Biochemist: The target is subunit F of the V-type ATP synthase from a Thermoprotei archaeon, or possibly one domain of it. Its sequence is: MTIVAIGSDISIESLKILGARVLLVKDIENKDELAQIYSTILDSRAVIIEEELYKVVSNDLENILSTMSRPPLLIVVPNFKKPETDRLKELHERISLAIGVKLKWSK

The starting binder is a nanobody of 114 residues: QVQLVESGGGLVQAGGSLRLSCAASGSIDNFIFMGWYRQAPGKQRELVAAIISDGKTNYADSVKGRFTLSRDNAKNTVYLQMNSLKPEDTAVYYCNVKTLDSYWGQGTQVTVSS

This is the structural model for those sequences.
Amino acid sequence: MTIVAIGSDISIESLKILGARVLLVKDIENKDELAQIYSTILDSRAVIIEEELYKVVSNDLENILSTMSRPPLLIVVPNFKKPETDRLKELHERISLAIGVKLKWSK
Amino acid sequence: QVQLVESGGGLVQAGGSLRLSCAASGSIDNFIFMGWYRQAPGKQRELVAAIISDGKTNYADSVKGRFTLSRDNAKNTVYLQMNSLKPEDTAVYYCNVKTLDSYWGQGTQVTVSS
């Protein structure tokens, strides 16, 4: 299962610990970055996306996803703040509950 | 500033083929994605086929294996080759080019008789 995390803040990189591929978006008005968001989501089984990015792309993304027989599980999360070590576990559990699958965590 | 003109629609028997063309009047090199939507009477408009600027294509399940999207950069044109047409493919087909803005053609009617 390929999990992709898409966000604008560097704290999204912490999801690499869970084995997620991370896409850090620097400029949501950059056409190449927008295309990369759409292209990456088409290749994914589960997508975690920051709410502010989702608002920009949601109409187009919903149209693209409607063509797929098995679209990725899409989870929209609020802006990440850089988690401290103790909070990383809490964030991972919130994501697990949202997707209905217990992700394998390491301490 | 970009105008899109569709052509190639018409009446065709089930099992037949049509090729839709969408010619752009201005540069579309800065597109994010482009492709074709369709709208049948009484239904919501739906995406049929799209190509992202990195070359990746996406098709509605109902048309996979029958429709092929392509482009000709020299002619500034996007094509939709529609094979093995079915009556349920009957709709107005719209060309769409998405940059930061969204540009639409006027639509071309495709009617598939049984």
């Amino acid at each position: 299962m390929t999990i992709v995390a898409i966000g604008s803040d560097i704290s999204i990189e912490s999801l690499k610990i869970l084995g997620a591929r991370v896409l850090l978006v620097k400029d949501i008005e950059n056409k190449d970055e927008l295309a990369q968001i759409y292209s990456t989501i088409l290749d994914s089984r589960a997508v975690i996306i920051e709410e502010e990015l989702y608002k920009v792309v949601s109409n187009d993304l919903e149209n693209i996803l409607s063509t797929m027989s098995r679209p990725p599980l899409l989870i929209v999360v609020p802006n990440f703040k850089k988690p401290e070590t103790d909070r990383l576990k809490e964030l991972h559990e919130r994501i697990s509950l949202a997707i209905g699958v217990k992700l394998k965590w390491s301490k | 500033q970009v105008q899109l003109v569709e052509s190639g629609g018409g009446l065709v028997q089930a099992g037949g083929s049509l090729r839709l063309s969408c010619a752009a009047s201005g540069s579309i090199d800065n597109f994010i994605f482009m492709g074709w939507y369709r709208q049948a009477p009484g239904k919501q408009r739906e995406l049929v086929a799209a190509i992202i600027s990195d070359g990746k294509t996406n098709y509605a399940d109902s048309v996979k294996g029958r429709f092929t999207l392509s482009r000709d950069n020299a002619k500034n044109t996007v094509y939709l080759q529609m094979n093995s047409l079915k009556p349920e493919d009957t709709a107005v087909y719209y060309c769409n080019v998405k940059t930061l803005d969204s540009y639409w053609g006027q639509g071309t009617q495709v009617t598939v008789s049984s």

Where does it sit?

Structural biologist: On a mostly helical surface, running roughly from target Lys31 to Asp43 and from target Asp60 to Ser69. Numbering is sequential along each chain, with no antibody scheme. Every structure and outcome we discuss is a computed prediction, and none is measured.

Biochemist: The first candidate is p.Tyr59Pro in CDR2, where the tyrosine only grazes target Thr67. What happens?

Structural biologist: It is predicted to bind more weakly, so the starting design remains the reference, meaning the best so far, on which each candidate is built. No reliable pose emerges. Proline restricts the backbone and lacks an amide hydrogen, so it may distort this strand.

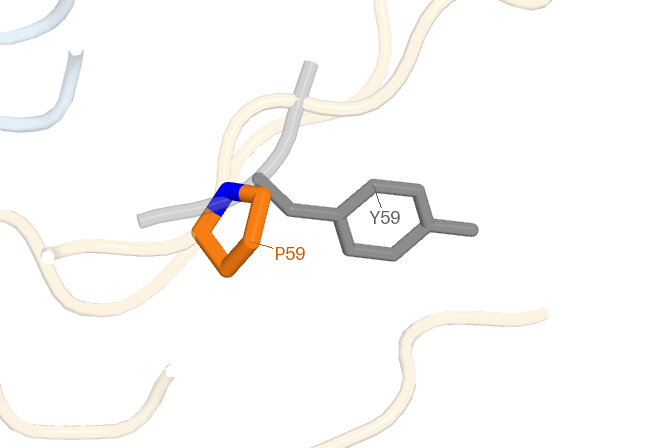
The site of p.Tyr59Pro, with the old side chain gray and the new one orange; target residues, blue in close-ups, are too distant to appear here. Here and below, any dashes link polar atoms that lie close in one sampled model; only those that persist from model to model count as bonds in the text.

Biochemist: What about p.Asn58Tyr, next door? The asparagine lies against target Leu42 and hydrogen-bonds to target Thr67.

Structural biologist: That is expected to help, and it becomes the reference. The tyrosine gives up the hydrogen bond but rests on target Leu42 and Met68, so a ring probably suits this nonpolar patch. Elsewhere, binder Leu47 gains a backbone hydrogen bond with target Thr67, while binder Asn30 and Phe33 lose some packing.

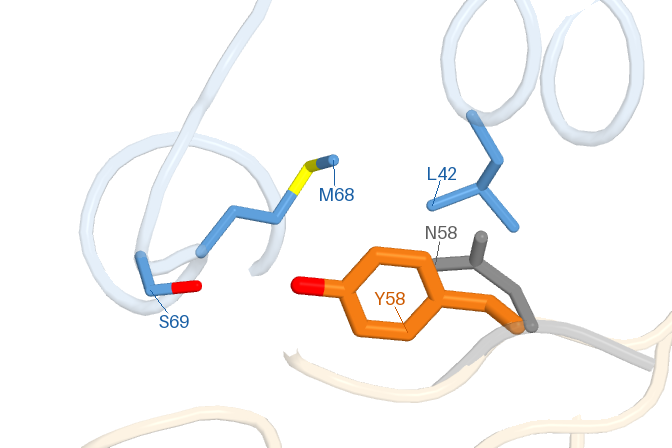
The p.Asn58Tyr mutation beside target Leu42, Met68 and Ser69, with the old binder laid onto the new pose.

Biochemist: Binder Ser53, also in CDR2, just brushes target Ala35. How does p.Ser53Glu fare?

Structural biologist: Predicted binding is weaker. The glutamate reaches target Lys31, but also comes close to target Asp32. Repulsion between the two negative charges is the likely cost.

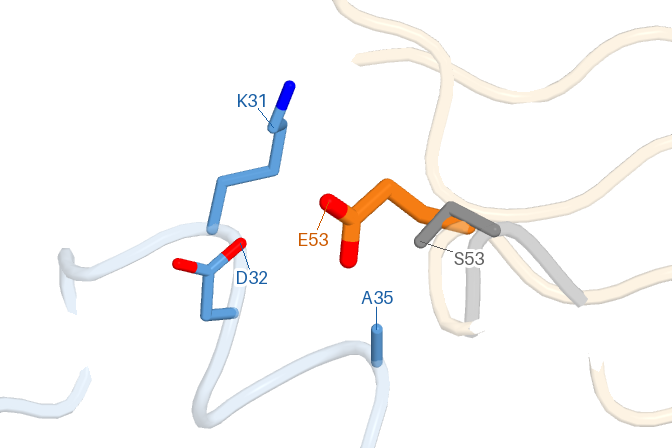
The p.Ser53Glu mutation with target Lys31, Asp32 and Ala35.

Biochemist: In CDR1, binder Phe33 now leans on target Ile64. What does p.Phe33Asn do?

Structural biologist: It is expected to hurt badly. The nanobody has no dependable placement, so I cannot describe new contacts. Presumably a small polar amide is a poor substitute for the ring's broad nonpolar surface.

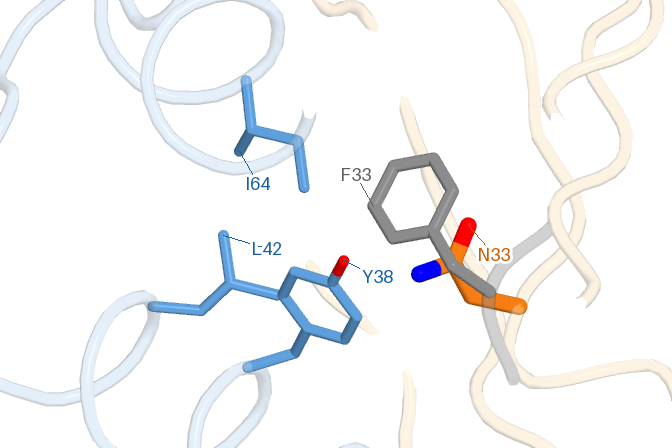
The p.Phe33Asn variant laid onto the reference pose, with target Tyr38, Leu42 and Ile64.

Biochemist: And p.Ile52Phe? That CDR2 isoleucine touches target Ala35, Ser39 and Leu42.

Structural biologist: This candidate is predicted to bind more tightly and takes over as the reference, keeping Tyr58. The phenylalanine meets target Tyr38, Ser39 and Leu42, and its larger, flatter surface may cover that helix better. Binder Phe33 regains target Tyr38, and binder Ser53 forms a hydrogen bond to target Asp32, although the framework loses contacts with target Thr67.

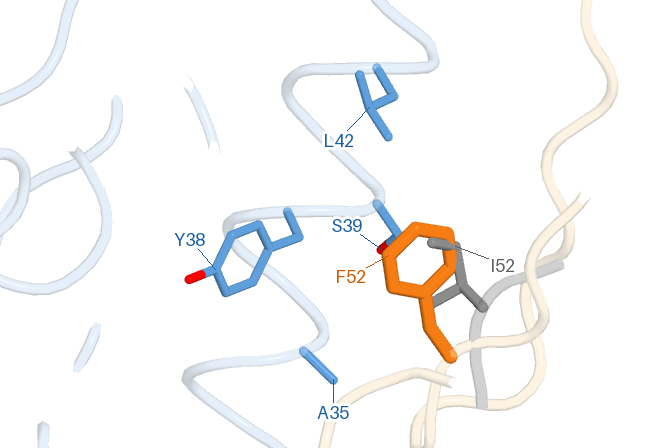
The p.Ile52Phe mutation with target Ala35, Tyr38, Ser39 and Leu42.

Biochemist: The next candidate combines p.Met34Ile in CDR1 with p.Ser53Ala and p.Lys56Arg in CDR2. The methionine has no stable target contact, the serine has that bond to target Asp32, and the lysine rests on target Ser39. What is the result?

Structural biologist: Predicted binding is much stronger, and all three mutations join the reference. Binder Arg56 hydrogen-bonds to target Ser39 and Thr40 and forms a salt bridge with target Asp43. Binder Ala53 loses the serine's hydrogen bond, and Ile34 makes no lasting contact. Arginine is a tempting explanation, since its guanidinium group can engage several oxygens at once, but this candidate cannot separate the contributions.

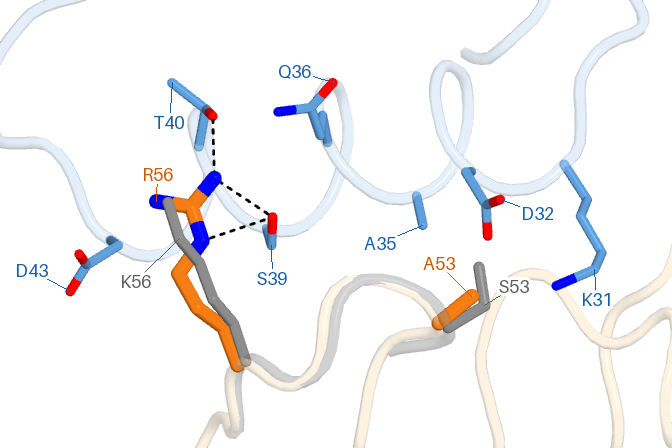
The p.Lys56Arg and p.Ser53Ala mutations, with target residues including Asp32, Ser39, Thr40 and Asp43.

Biochemist: Now take p.Asp29Ser, p.Phe31Tyr and p.Arg56Ile together. The two CDR1 residues only skim target Lys31, while the arginine has the contacts you describe.

Structural biologist: The combination is predicted to bind far more weakly, and it yields no trustworthy pose. Isoleucine's side chain can supply neither hydrogen bonds nor a salt bridge, which is a plausible cause, though the CDR1 mutations may share the blame.

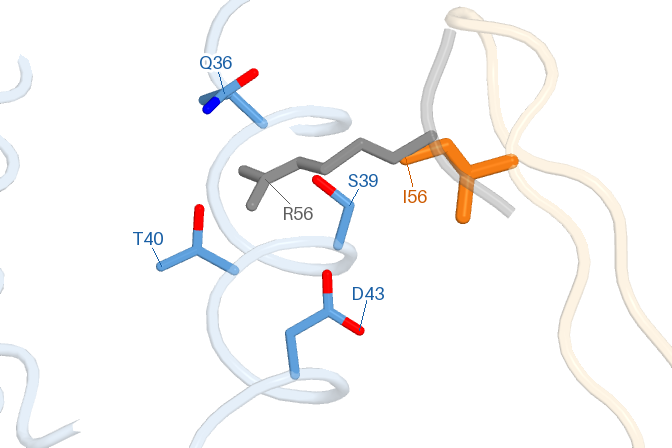
The p.Arg56Ile mutation with target Gln36, Ser39, Thr40 and Asp43.

Biochemist: What of p.Asp29His, p.Phe33Tyr and p.Tyr58Phe? In the reference, the aspartate grazes target Lys31, the phenylalanine sits on target Tyr38, and the tyrosine covers target Leu42 and Met68.

Structural biologist: Predicted binding is about the same, so the reference stands. Binder His29 stays peripheral, and Phe58 keeps the same partners, suggesting that this packing needs no hydroxyl. Binder Tyr33 retains target Tyr38 and adds a hydrogen bond to target Asp60, but binder Lys98 loses its salt bridge to that aspartate. The gain and loss may cancel.

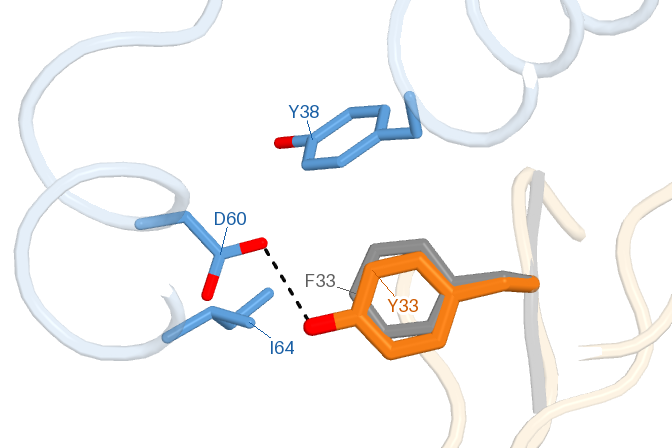
The p.Phe33Tyr mutation with target Tyr38, Asp60 and Ile64.

Biochemist: Suppose that ring against target Tyr38 becomes aliphatic, with p.Phe33Leu?

Structural biologist: That is expected to hurt greatly. Leucine loses target Tyr38 and scarcely reaches target Ile64. Framework contacts rearrange, and binder Arg56 ends up near the like charge of target Arg21. Hydrophobicity alone seems insufficient here; the reach and shape of a ring probably matter.

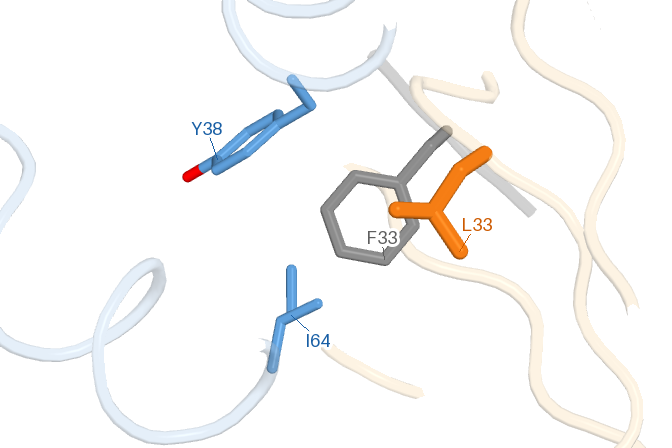
The p.Phe33Leu mutation with target Tyr38 and Ile64.

Biochemist: How about p.Tyr58Leu, replacing the ring over target Leu42 and Met68?

Structural biologist: It is predicted to bind more weakly. The pose shifts, and the leucine contacts target Ile64, Thr67 and Met68, leaving Leu42. Binder Phe52 also loses target Ser39. I infer that a ring spans target Leu42 and Met68 in a way leucine cannot.

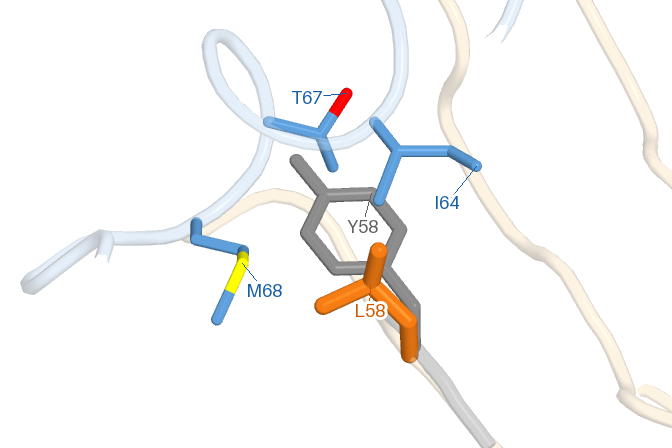
The p.Tyr58Leu mutation beside target Ile64, Thr67 and Met68, with the old binder laid onto the new pose.

Biochemist: Binder Asn30 in CDR1 has only a glancing contact with target Lys31. What follows from p.Asn30Tyr?

Structural biologist: Much weaker predicted binding. The tyrosine lies against target Lys31 and hydrogen-bonds to the backbone of target Glu29, while binder Tyr58 loses target Met68. A gain at one edge may disturb packing at the other, but the contacts do not explain so large a drop.

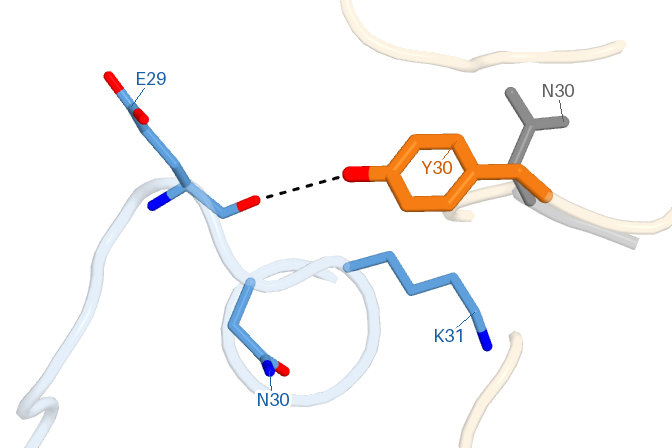
The binder's p.Asn30Tyr mutation with the target's Glu29, Asn30 and Lys31.

Biochemist: Consider p.Phe52Glu, p.Arg56Ile and p.Tyr58Thr together. Between them, the old CDR2 residues touch target Tyr38, Ser39, Thr40, Leu42, Asp43 and Met68.

Structural biologist: These are expected to hurt severely, and no clear pose results. Both rings and the arginine are gone, and a negative charge replaces a side chain that faces largely nonpolar neighbours. Any of those changes could contribute.

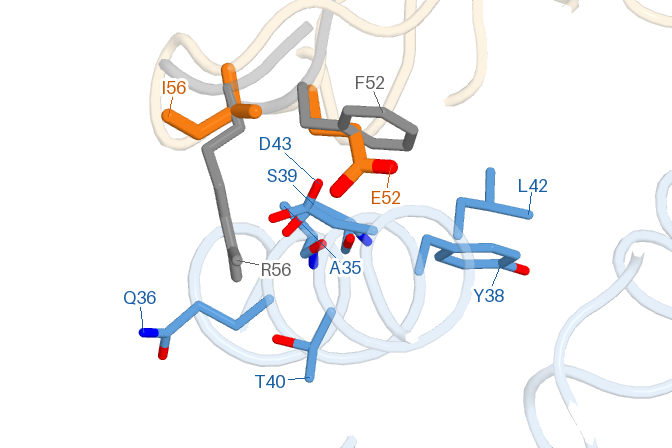
The p.Phe52Glu and p.Arg56Ile mutations laid onto the reference pose, with target residues including Tyr38, Ser39, Leu42 and Asp43.

Biochemist: What does p.Phe31Asn do? That CDR1 phenylalanine makes marginal contact with target Lys31.

Structural biologist: Predicted binding is far weaker. The asparagine's contact is just as marginal, so the local interface offers no explanation. However, binder Phe33 moves from target Tyr38 to Ile64, and framework contacts change. Binder Phe31 may support the shape of its loop.

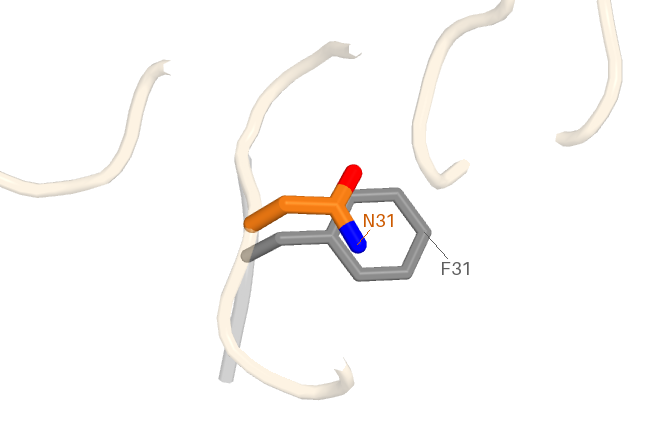
The site of p.Phe31Asn, with no target residue near enough to be drawn.

Biochemist: And p.Phe33Asn on the present reference, where the ring rests on target Tyr38?

Structural biologist: As before, it is predicted to bind much more weakly, with no credible pose. The mutations adopted in between apparently do not relieve the need for a ring here.

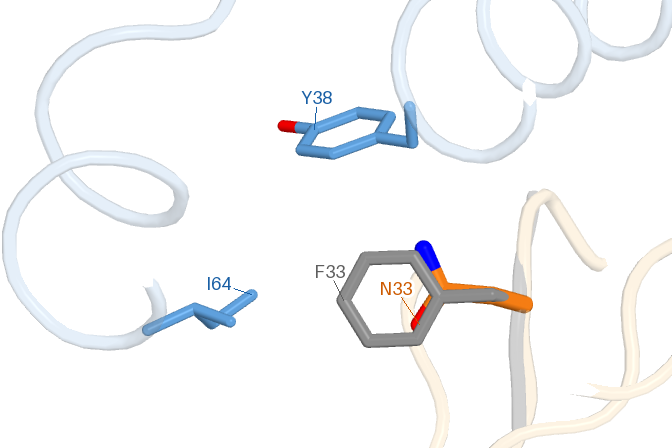
The p.Phe33Asn variant laid onto the reference pose, with target Tyr38 and Ile64.

Biochemist: What about p.Arg56Leu alone? The arginine engages target Ser39, Thr40 and Asp43.

Structural biologist: It is expected to hurt a great deal. Leucine still touches target Ser39, but the hydrogen bonds and salt bridge disappear, and binder Phe33 slips off target Tyr38. As a single mutation, it gives more direct support to the idea that the arginine's polar contacts matter.

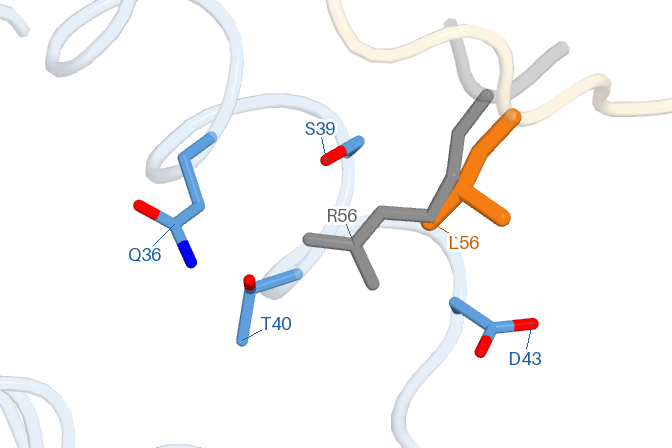
The p.Arg56Leu mutation with target Gln36, Ser39, Thr40 and Asp43.

Biochemist: And p.Arg56Glu, starting from those same contacts?

Structural biologist: Predicted binding is again far weaker, and the binder's placement is uncertain. Glutamate would bring a negative charge toward target Asp43, probably turning an attraction into a repulsion.

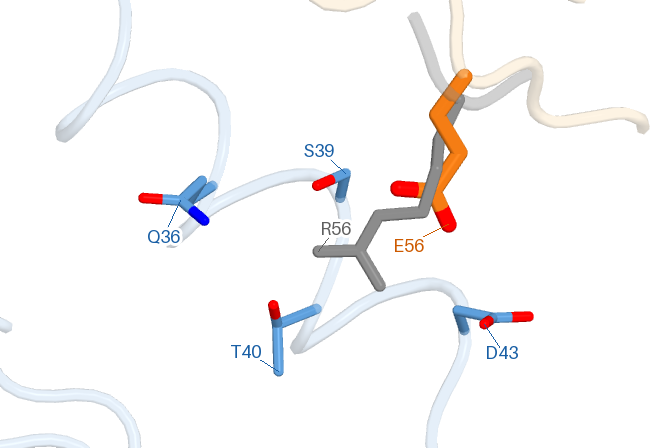
The p.Arg56Glu variant laid onto the reference pose, with target Gln36, Ser39, Thr40 and Asp43.

Biochemist: In CDR3, binder Leu100 lightly brushes target Leu34. How does p.Leu100Gly fare?

Structural biologist: It is predicted to bind far more weakly. Glycine has no persistent target contact, and the framework rearranges around target Ile64 and Thr67. Losing so faint a contact hardly accounts for the effect; glycine may instead make the loop too flexible.

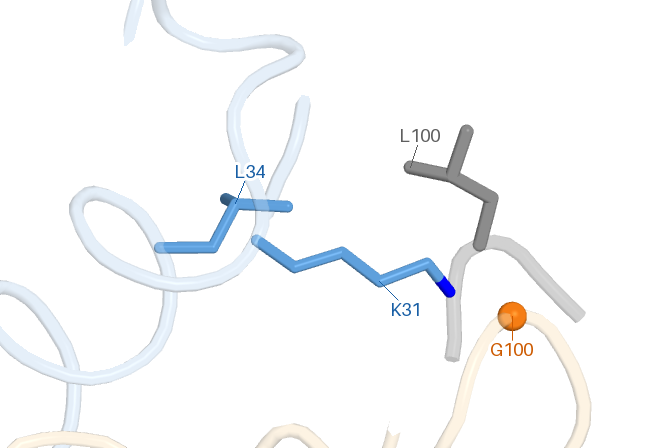
The p.Leu100Gly mutation with target Lys31 and Leu34.

Biochemist: Which design comes out best overall?

Structural biologist: The reference carrying p.Met34Ile, p.Ile52Phe, p.Ser53Ala, p.Lys56Arg and p.Asn58Tyr. Its interface is modelled with confidence, and it is predicted to bind much more tightly than the start. Its sequence is: QVQLVESGGGLVQAGGSLRLSCAASGSIDNFIFIGWYRQAPGKQRELVAAIFADGRTYYADSVKGRFTLSRDNAKNTVYLQMNSLKPEDTAVYYCNVKTLDSYWGQGTQVTVSS

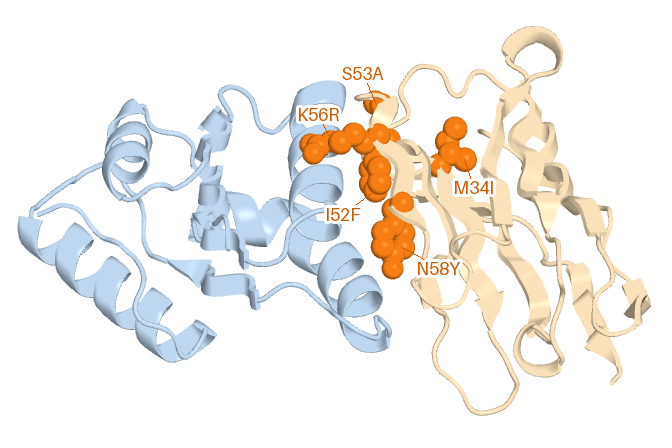
The whole final complex, with the target pale blue, the binder pale orange and the side chains that differ from the start as orange spheres.

Biochemist: So what does this target want from a binder?

Structural biologist: The predictions favor aromatic packing bordered by complementary charges. Binder Phe33 and Phe52 meet target Tyr38, while binder Tyr58 spans target Leu42 and Met68. Tyrosine at binder position 33 and phenylalanine at 58 appear tolerated, at least in combination. At binder position 56, they favor arginine, facing target Ser39, Thr40 and Asp43. Binder Ile32 against the same helix and binder Lys98 opposite target Asp60 also belong to the modelled interface, though no candidate varies them.

The predictions argue against replacing those rings with leucine or small polar residues, placing a negative charge near target Asp32 or Asp43, and making binder position 56 aliphatic. They also favor keeping binder Asn30, Phe31, Tyr59 and Leu100: a residue that hardly touches the target may still help position those that do.